Researcher: This site on a GLPGLI family protein from Chryseobacterium mixes greasy side chains with hydroxyls, amides and a carboxylate. How can a binder cover the nonpolar surface without leaving the polar groups short of partners? Our candidate is an 86-residue minibinder.

Target sequence: MKKILYSFLLFSSVTLFAQQKNPAVKFAVADNAIGTVELFNTTTIKNLMQVSKVYNNPASFPQSLQKYSSVFTKGITEYKFKNGQNPFDKMALSEINVQYNIPADNPVFIEGYEFTDTSALIYPQIRKKMEVKDYNGKKTLFIYTTE

Starting binder: QRVYELPPPDYRLDDETAIVEAYKAALQRVLGSSVDRSEIRVEILSANPRTGRIFVAFIYRLDGRERLAYAETDPADNRVTVEIIQ

Computed backbone of the complex, before any changes:
């Protein structure tokens, strides 16, 4: 019987591309929420923002950024809003999970970077493409910041 | 910079096309006939369905130059604020 042959063919290639970290993405933070350098430098947004500090690795993070140290192992750029007011909404990854009928504390991938603390806030505008896949037996949200 | 206050437009929060057209009209009301409505682009930067707050950017052409403006609706204050960036 051909059962062994079918099992072998089913394992061959399906998962290789879903977990790759995108080395080109540059994460940023403003007002305790995650964005990207690309988002904050768009024509419509850059006039609202200014770079406050560049942190090249997690060892240099202030206490307010320590919760991102396990994800941003190559550092992060901190922005501030000019005039002190943030006009954008922020969403927790847990809230986005619930909107997709995903358990609130299931990990979320952003550009292949795994966020296990879903209390992390994001700027919803970074979501250019979204996919829901099975990852390690869990329904898992994958966010991409470019189309 | 110039800041203008307008009454809020009448639109549904789930109707992106109506929001875009309402904010094009708002910018044109502020700038007058010097701006062609067809050369106004509206980007909805934030829309909060819980509060009704909307924040938009405008990219428009005036005097052969591309210009930037913002508008924000604050339903608690029942007004739209338009800010022209020089």
């Amino acid at each position: 019987m051909k059962k062994i042959l079918y099992s072998f063919l089913l394992f061959s290639s399906v998962t290789l591309f879903a977990q790759q970290k995108n080395p080109a993405v540059k994460f940023a933070v403003a007002d305790n929420a995650i964005g990207t350098v690309e988002l904050f430098n768009t024509t419509t947004i850059k006039n609202l923002m200014q770079v406050s500090k560049v942190y090249n690795n997690p060892a240099s993070f202030p206490q307010s950024l320590q919760k991102y140290s396990s994800v941003f192992t190559k550092g992060i750029t901190e922005y501030k809003f000019k005039n002190g007011q943030n006009p954008f909404d922020k969403m927790a990854l847990s809230e986005i999970n619930v909107q997709y009928n995903i358990p609130a504390d299931n990990p979320v991938f952003i550009e292949g970077y795994e966020f296990t603390d879903t209390s992390a806030l994001i700027y919803p505008q970074i979501r250019k493409k979204m996919e829901v896949k099975d990852y390690n037996g869990k329904k898992t949200l994958f966010i991409y910041t470019t189309e | 910079q110039r800041v203008y206050e307008l009454p809020p437009p009448d639109y549904r929060l789930d109707d992106e096309t109506a929001i875009v057209e309402a904010y094009k009209a708002a910018l044109q009301r502020v700038l007058g006939s010097s701006v062609d409505r067809s050369e106004i682009r509206v980007e909805i930067l934030s829309a909060n369905p819980r509060t009704g707050r909307i924040f938009v950017a405008f990219i428009y052409r005036l005097d052969g130059r591309e210009r930037l403006a913002y508008a924000e609706t604050d339903p608690a204050d029942n007004r739209v604020t338009v800010e022209i960036i020089q």

Modeller: All structures here are computed models, and the binding outcomes are predictions drawn from them, not measurements. Binder strands 2, 3 and 4 lie against target helix residues T44, I45, N47, L48 and Q125, and target loop residues P87, F88 and D89. Each step mutates the best design so far, the reference, and is compared with it.

Researcher: The first step changes N to H at position 48 and Y to H at position 70. On strand 2, N48 touches and hydrogen-bonds to target D89. On strand 4, Y70 bonds to the target's T44 backbone and rests against T44 and L48. Better, worse or a tie?

Modeller: Far worse, by prediction, with no dependable pose. Histidine may not reproduce the original bonding geometry, but the two mutations' effects cannot be separated.

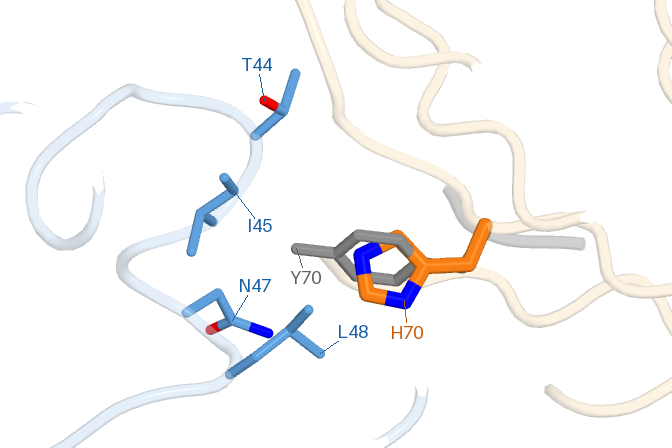
Y to H at position 70, overlaid on the earlier pose, with the old side chain gray, the new one orange, and target T44, I45, N47 and L48 blue. Dashes in these pictures mark polar contacts in a single prediction; only those that persist from model to model count as bonds in the text.

Researcher: Next come L to S at position 68 and I to L at position 85. L68 on strand 4 contacts target T44 and N47, while loop residue I85 only grazes that N47. Stronger or weaker than the reference?

Modeller: Much weaker is the prediction, and the binder's placement becomes uncertain. Serine probably gives up useful nonpolar coverage, though the loop mutation may contribute.

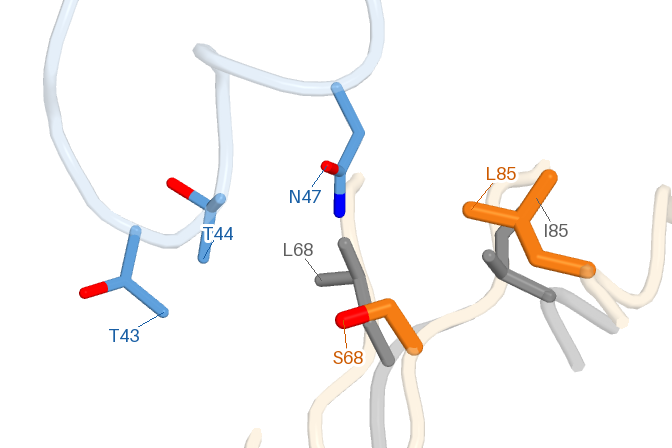
L to S at position 68 and I to L at position 85, with target T43, T44 and N47.

Researcher: Would I to R at position 19 compromise the hold? I19 sits in binder helix 1, with no consistent target contact.

Modeller: Yes, a weaker hold is expected, and no reliable pose emerges. Interface contacts don't explain it; a charge replacing a hydrophobic residue might disturb the binder's own fold.

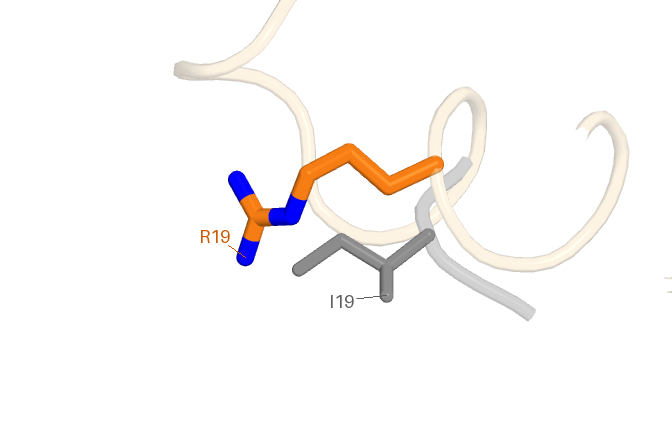
I to R at position 19, with no target residue near enough to draw.

Researcher: Take A to S at position 57, on strand 3, where alanine rests against target T44. Which describes the variant, a stronger binder or a weaker one?

Modeller: A weaker one, as modelled, with an unsettled pose. A hydroxyl may cost more to strip of water than it repays in this spot.

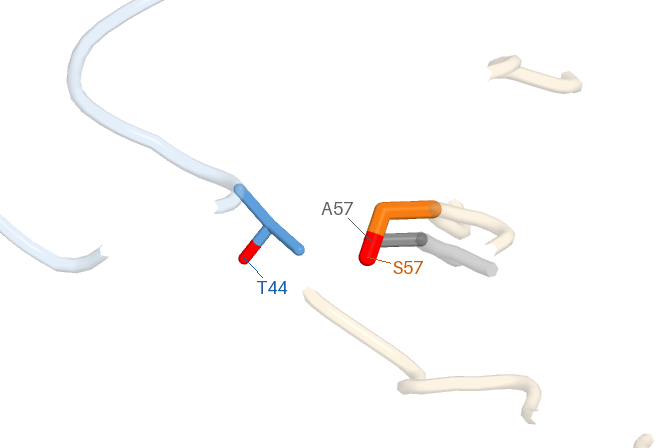
A to S at position 57, beside target T44.

Researcher: What's the outcome of S to Q at position 46 with E to M at position 72? S46 on strand 2 touches target F88 and hydrogen-bonds to target D89's backbone and side chain. E72 on strand 4 has no lasting target contact.

Modeller: A predicted improvement, so both enter the reference. Q46 bonds to the target backbone at P87 and D89 and lies against F88 and D89. M72 contacts target P87, and binder T51 gains a hydrogen bond to target D89. Glutamine's reach and methionine's flexible nonpolar chain plausibly suit this loop, but neither is tested alone.

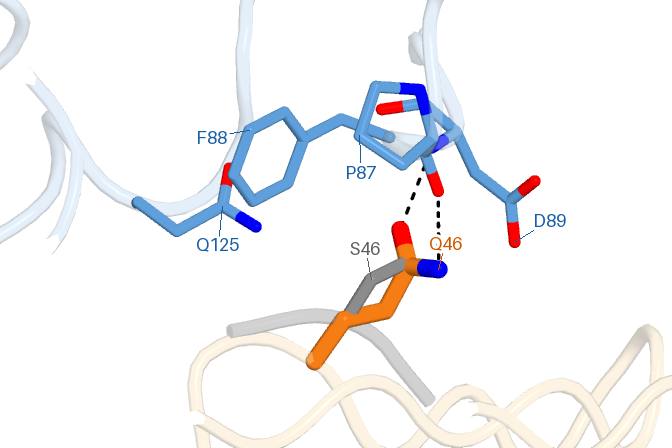
S to Q at position 46, with target P87, F88, D89 and Q125.

Researcher: Now N to F at position 48 and Y to L at position 70. N48 bonds to target D89; Y70 bonds to the target's T44 backbone and touches its L48. How would you tag that: better, worse or tie?

Modeller: Worse by a wide predicted margin, with no trustworthy pose. Neither new side chain can hydrogen-bond, which probably leaves polar target groups unsatisfied.

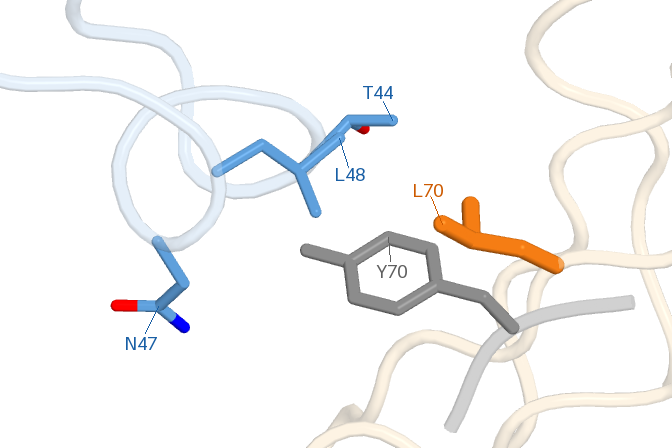
Y to L at position 70, with target T44, N47 and L48.

Researcher: F55 on strand 3 nestles against target L48, P87 and F88. Does F to E at position 55 make a stronger or weaker binder?

Modeller: A far weaker one in the prediction, which cannot place it with confidence. The likely cause is trading an aromatic ring for a charge against a hydrophobic patch.

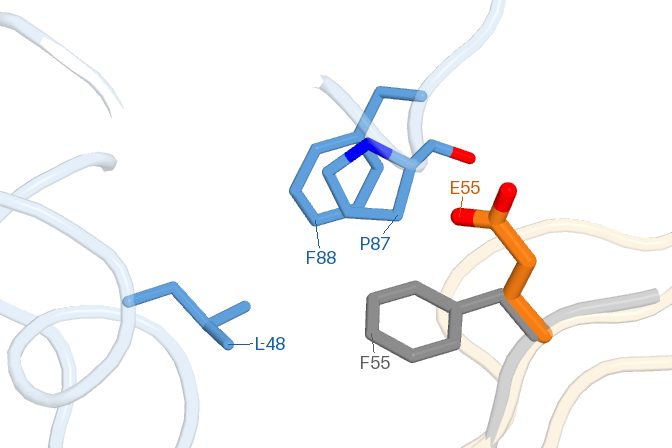
F to E at position 55, overlaid on the earlier pose, with target L48, P87 and F88.

Researcher: Would E to Q at position 43 with A to S at position 57 loosen the hold? Both old residues touch target T44, and E43, on strand 2, also hydrogen-bonds to it.

Modeller: Yes, the predicted hold suffers greatly. Q43 and S57 each bond to target T44, and S57 still presses against it, but binder M72 loses target P87. An added hydrogen bond need not pay; serine is already unfavorable alone, and glutamine's share is unclear.

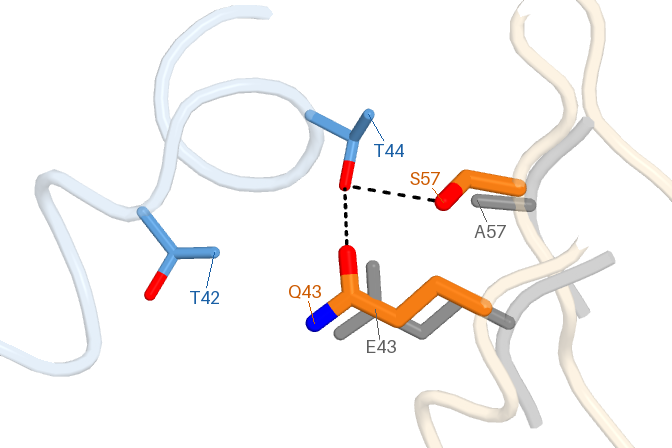
E to Q at position 43 and A to S at position 57, with target T42 and T44.

Researcher: Consider K to R at position 24, in helix 1, and I to E at position 85, in a loop. Neither old residue steadily contacts the target in this reference. Is stronger or weaker the better description?

Modeller: Stronger, as computed, and both are carried forward. E85 hydrogen-bonds to target N47, R24 stays out of the interface, and binder E43 loses its packing against target T44. The new bond may help, as might an effect of arginine within the binder.

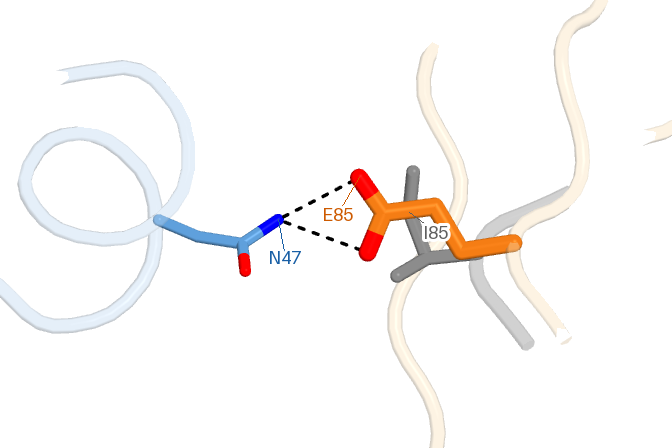
I to E at position 85, beside target N47.

Researcher: What comes of R to L at position 53 with F to Y at position 55? On strand 3, R53 touches target D89 and forms a salt bridge with it, while F55 covers target L48, P87 and F88.

Modeller: A large reduction in predicted binding, without a convincing pose. Leucine cannot pair with a charge, and tyrosine brings a hydroxyl to a greasy patch. From this step alone, either could be responsible.

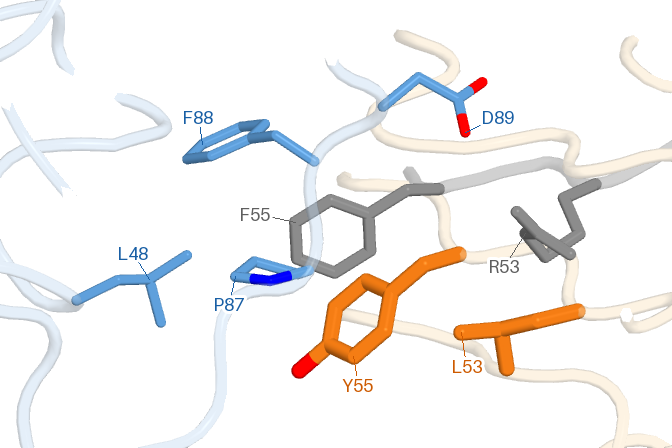
R to L at position 53 and F to Y at position 55, with target L48, P87, F88 and D89.

Researcher: Then A to L at position 26, in helix 1, where alanine has no regular target contact. Better, worse or tie?

Modeller: Better in the prediction, so L26 joins the reference. It makes no steady target contact either, and binder E85 loses its bond to target N47. The contacts don't explain the gain; improved packing within the binder is one possibility.

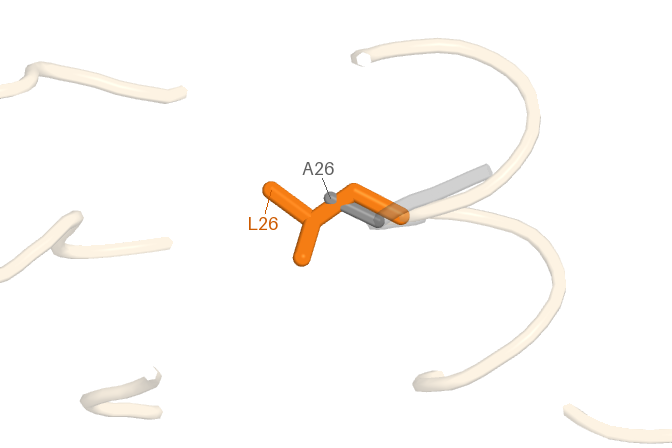
A to L at position 26, with no target residue within drawing range.

Researcher: A47 lies on binder strand 2 without consistently touching the target. Is A to V at position 47 stronger or weaker?

Modeller: Much weaker, the models suggest. V47 also lacks steady contact, but binder L45 loses its packing with target I45 and F88 and its backbone bond to target Q125. New contacts join binder E43, I44 and Q46 to target T44, I45 and Q125, respectively. Branched valine may alter how the strand sits, at L45's expense.

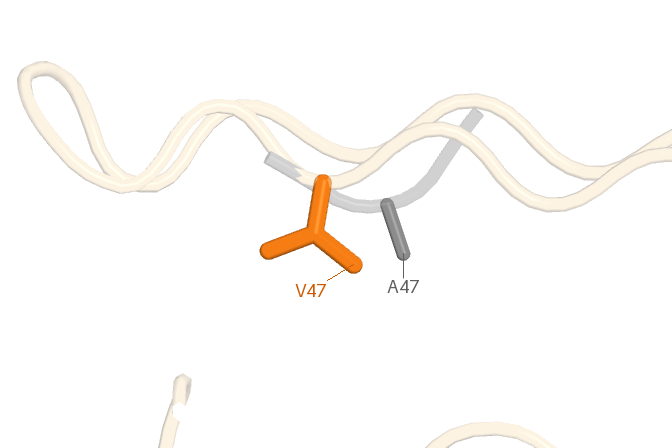
A to V at position 47, with no target residue close enough to show.

Researcher: Would N to G at position 48 compromise the grip? The asparagine hydrogen-bonds to target D89.

Modeller: Yes, it is predicted to weaken. G48 only brushes target D89, although binder T51 and E85 regain bonds to target D89 and N47, respectively. Losing the amide probably matters, and glycine may also loosen the strand.

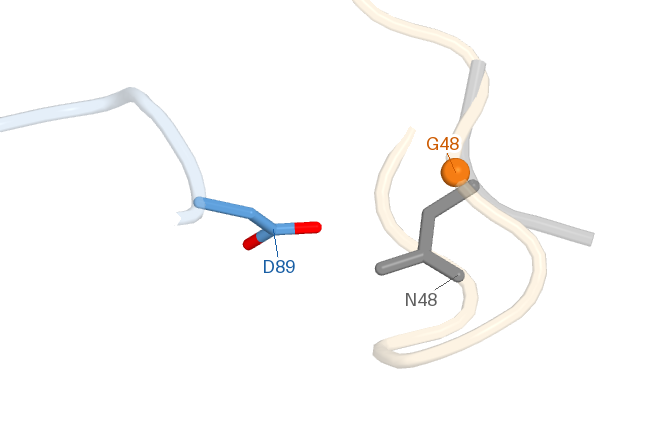
N to G at position 48, beside target D89.

Researcher: And the outcome of N to G at position 48 together with T to V at position 73? N48 has that same bond to target D89; T73 on strand 4 has no persistent target contact.

Modeller: A reduction in modelled binding. The pose shifts, G48 scarcely reaches target D89, and V73 finds no steady partner. Valine apparently does not make up for the missing amide.

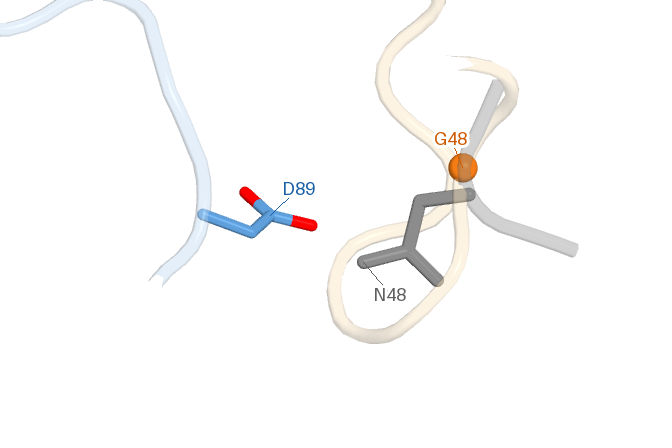
N to G at position 48 in the paired variant, with target D89.

Researcher: Next, T to V at position 73 accompanies N to R at position 78, on strand 5. Neither original residue steadily engages the target. What happens to binding?

Modeller: The prediction falls sharply. Neither replacement engages it, yet the pose moves. Binder R2 and Y4 form backbone bonds with target D134 and V132, respectively, Y4 also leans on that valine, and binder L45 loses target I45. The effect seems indirect, and its origin is unclear.

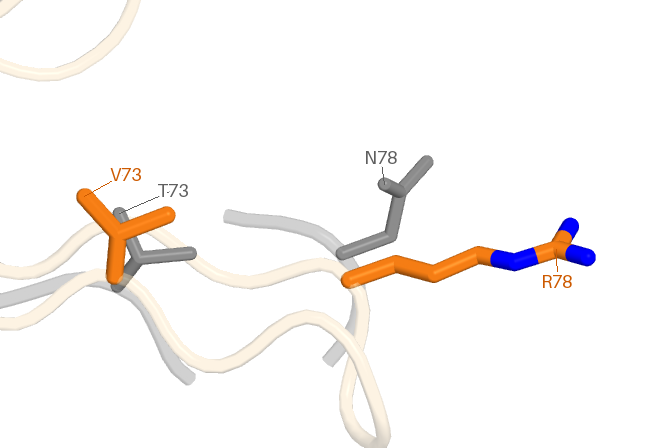
T to V at position 73 and N to R at position 78, with no target residue near enough to appear.

Researcher: Tag L to K at position 45 with N to H at position 48: better, worse or tie? L45 on strand 2 contacts target I45 and F88 and has a backbone bond to target Q125. N48 bonds to target D89.

Modeller: Far worse, as predicted. In a shifted pose, K45 keeps target F88 and Q125 and bonds to target T44, but loses target I45. H48 merely skims target D89, and binder E43 loses its bond to target T44. Poorer hydrophobic coverage and lost polar pairing could both contribute.

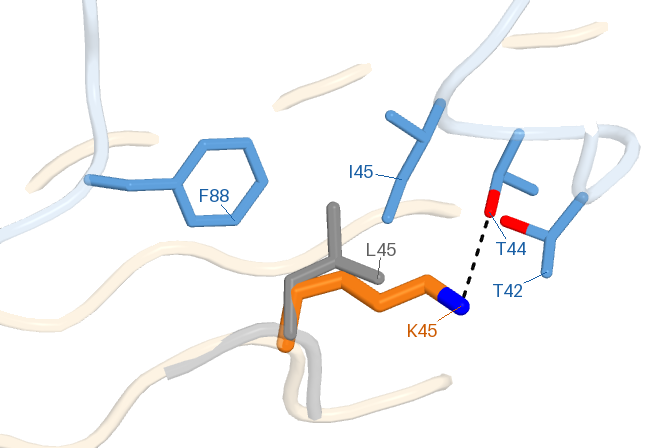
L to K at position 45, with target T42, T44, I45 and F88.

Researcher: What about E to G at position 43 with Y to H at position 70? E43 bonds to target T44. Y70 now bonds to target N47 as well as the T44 backbone, and touches target L48. Stronger or weaker?

Modeller: Expected to be far weaker, with no well-defined pose. Glycine removes a bonding side chain, and histidine probably cannot match tyrosine's reach.

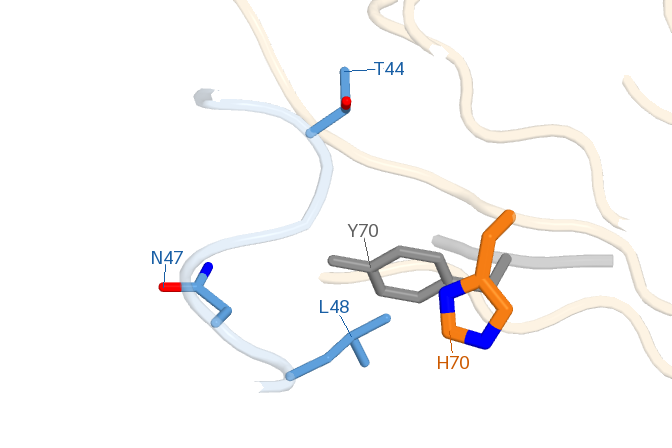
Y to H at position 70, with target T44, N47 and L48.

Researcher: Would Y to F at position 70 alone compromise the hold, starting from those same contacts with target T44, N47 and L48?

Modeller: Yes, severely, according to the prediction. F70 still meets target L48, but the hydrogen bonds disappear. Only the hydroxyl is removed, so it appears crucial, which also fits the losses in variants carrying histidine or leucine here.

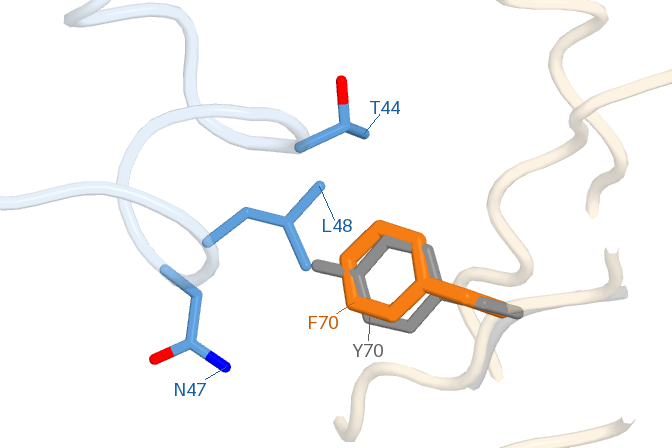
Y to F at position 70, with target T44, N47 and L48.

Researcher: Take F to Y at position 55 with E to D at position 85. F55 covers target L48, P87 and F88, while E85 hardly reaches target N47. Which fits, stronger or weaker?

Modeller: Neither; predicted binding is about equal, and the reference stays. Y55 keeps the ring's contacts, D85 has no steady target partner, and binder Q46 gains packing and a hydrogen bond with target Q125. Tyrosine seems tolerated, which points toward losing R53 as the problem in the earlier pairing, without proving it.

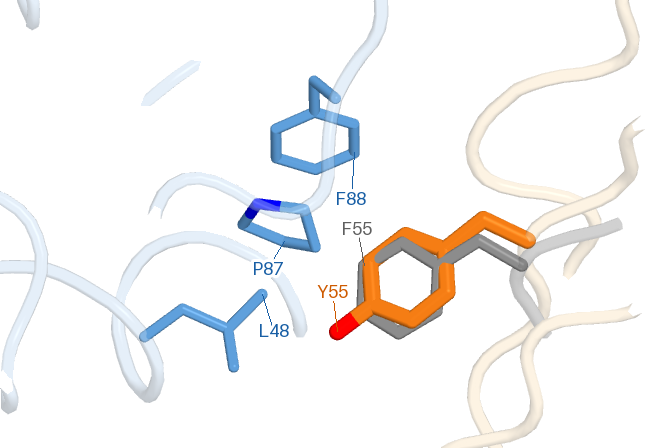
F to Y at position 55, with target L48, P87 and F88.

Researcher: Which design is best overall?

Modeller: The one carrying K to R at position 24, A to L at position 26, S to Q at position 46, E to M at position 72 and I to E at position 85. It is predicted to be far better than the start, with a confidently modelled interface.

Final binder: QRVYELPPPDYRLDDETAIVEAYRALLQRVLGSSVDRSEIRVEILQANPRTGRIFVAFIYRLDGRERLAYAMTDPADNRVTVEIEQ

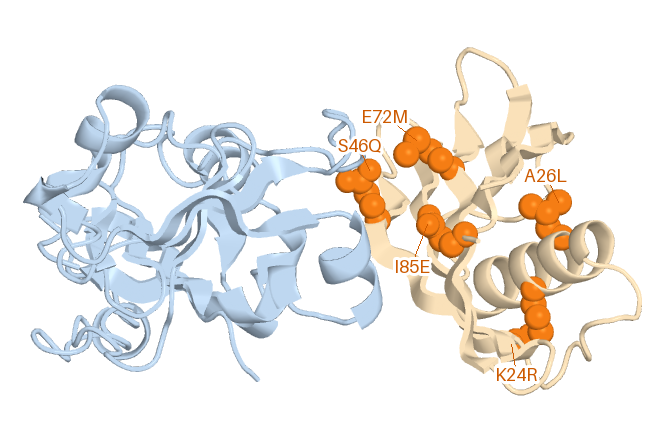
The whole final complex, with the target pale blue, the binder pale orange and side chains that differ from the start as orange spheres.

Researcher: So what does this target want from a binder?

Modeller: The predictions favor a sheet with a nonpolar center and well-placed polar partners. Binder L45 covers target I45 and F88, an aromatic ring at position 55 covers target L48, P87 and F88, and M72 adds contact with that proline. Small A57 and nonpolar I59 meet target T44, while L68 rests against target N47.

Among the polar groups, the clearest preference is for tyrosine at binder position 70, bonding to the target's T44 backbone and N47. Binder E43 also bonds to that threonine. Target D89 is met by the amides of binder Q46 and N48 and the positive charge of R53.

The predictions argue against removing the hydroxyl at binder position 70 or the amide at 48, and against glutamate at 55 or serine at 57. Lysine at 45, leucine at 53 and serine at 68 look unfavorable too, though only paired mutations test them. Positions without target contacts also deserve care: leucine is favored at 26, while arginine at 19 and valine at 47 are disfavored.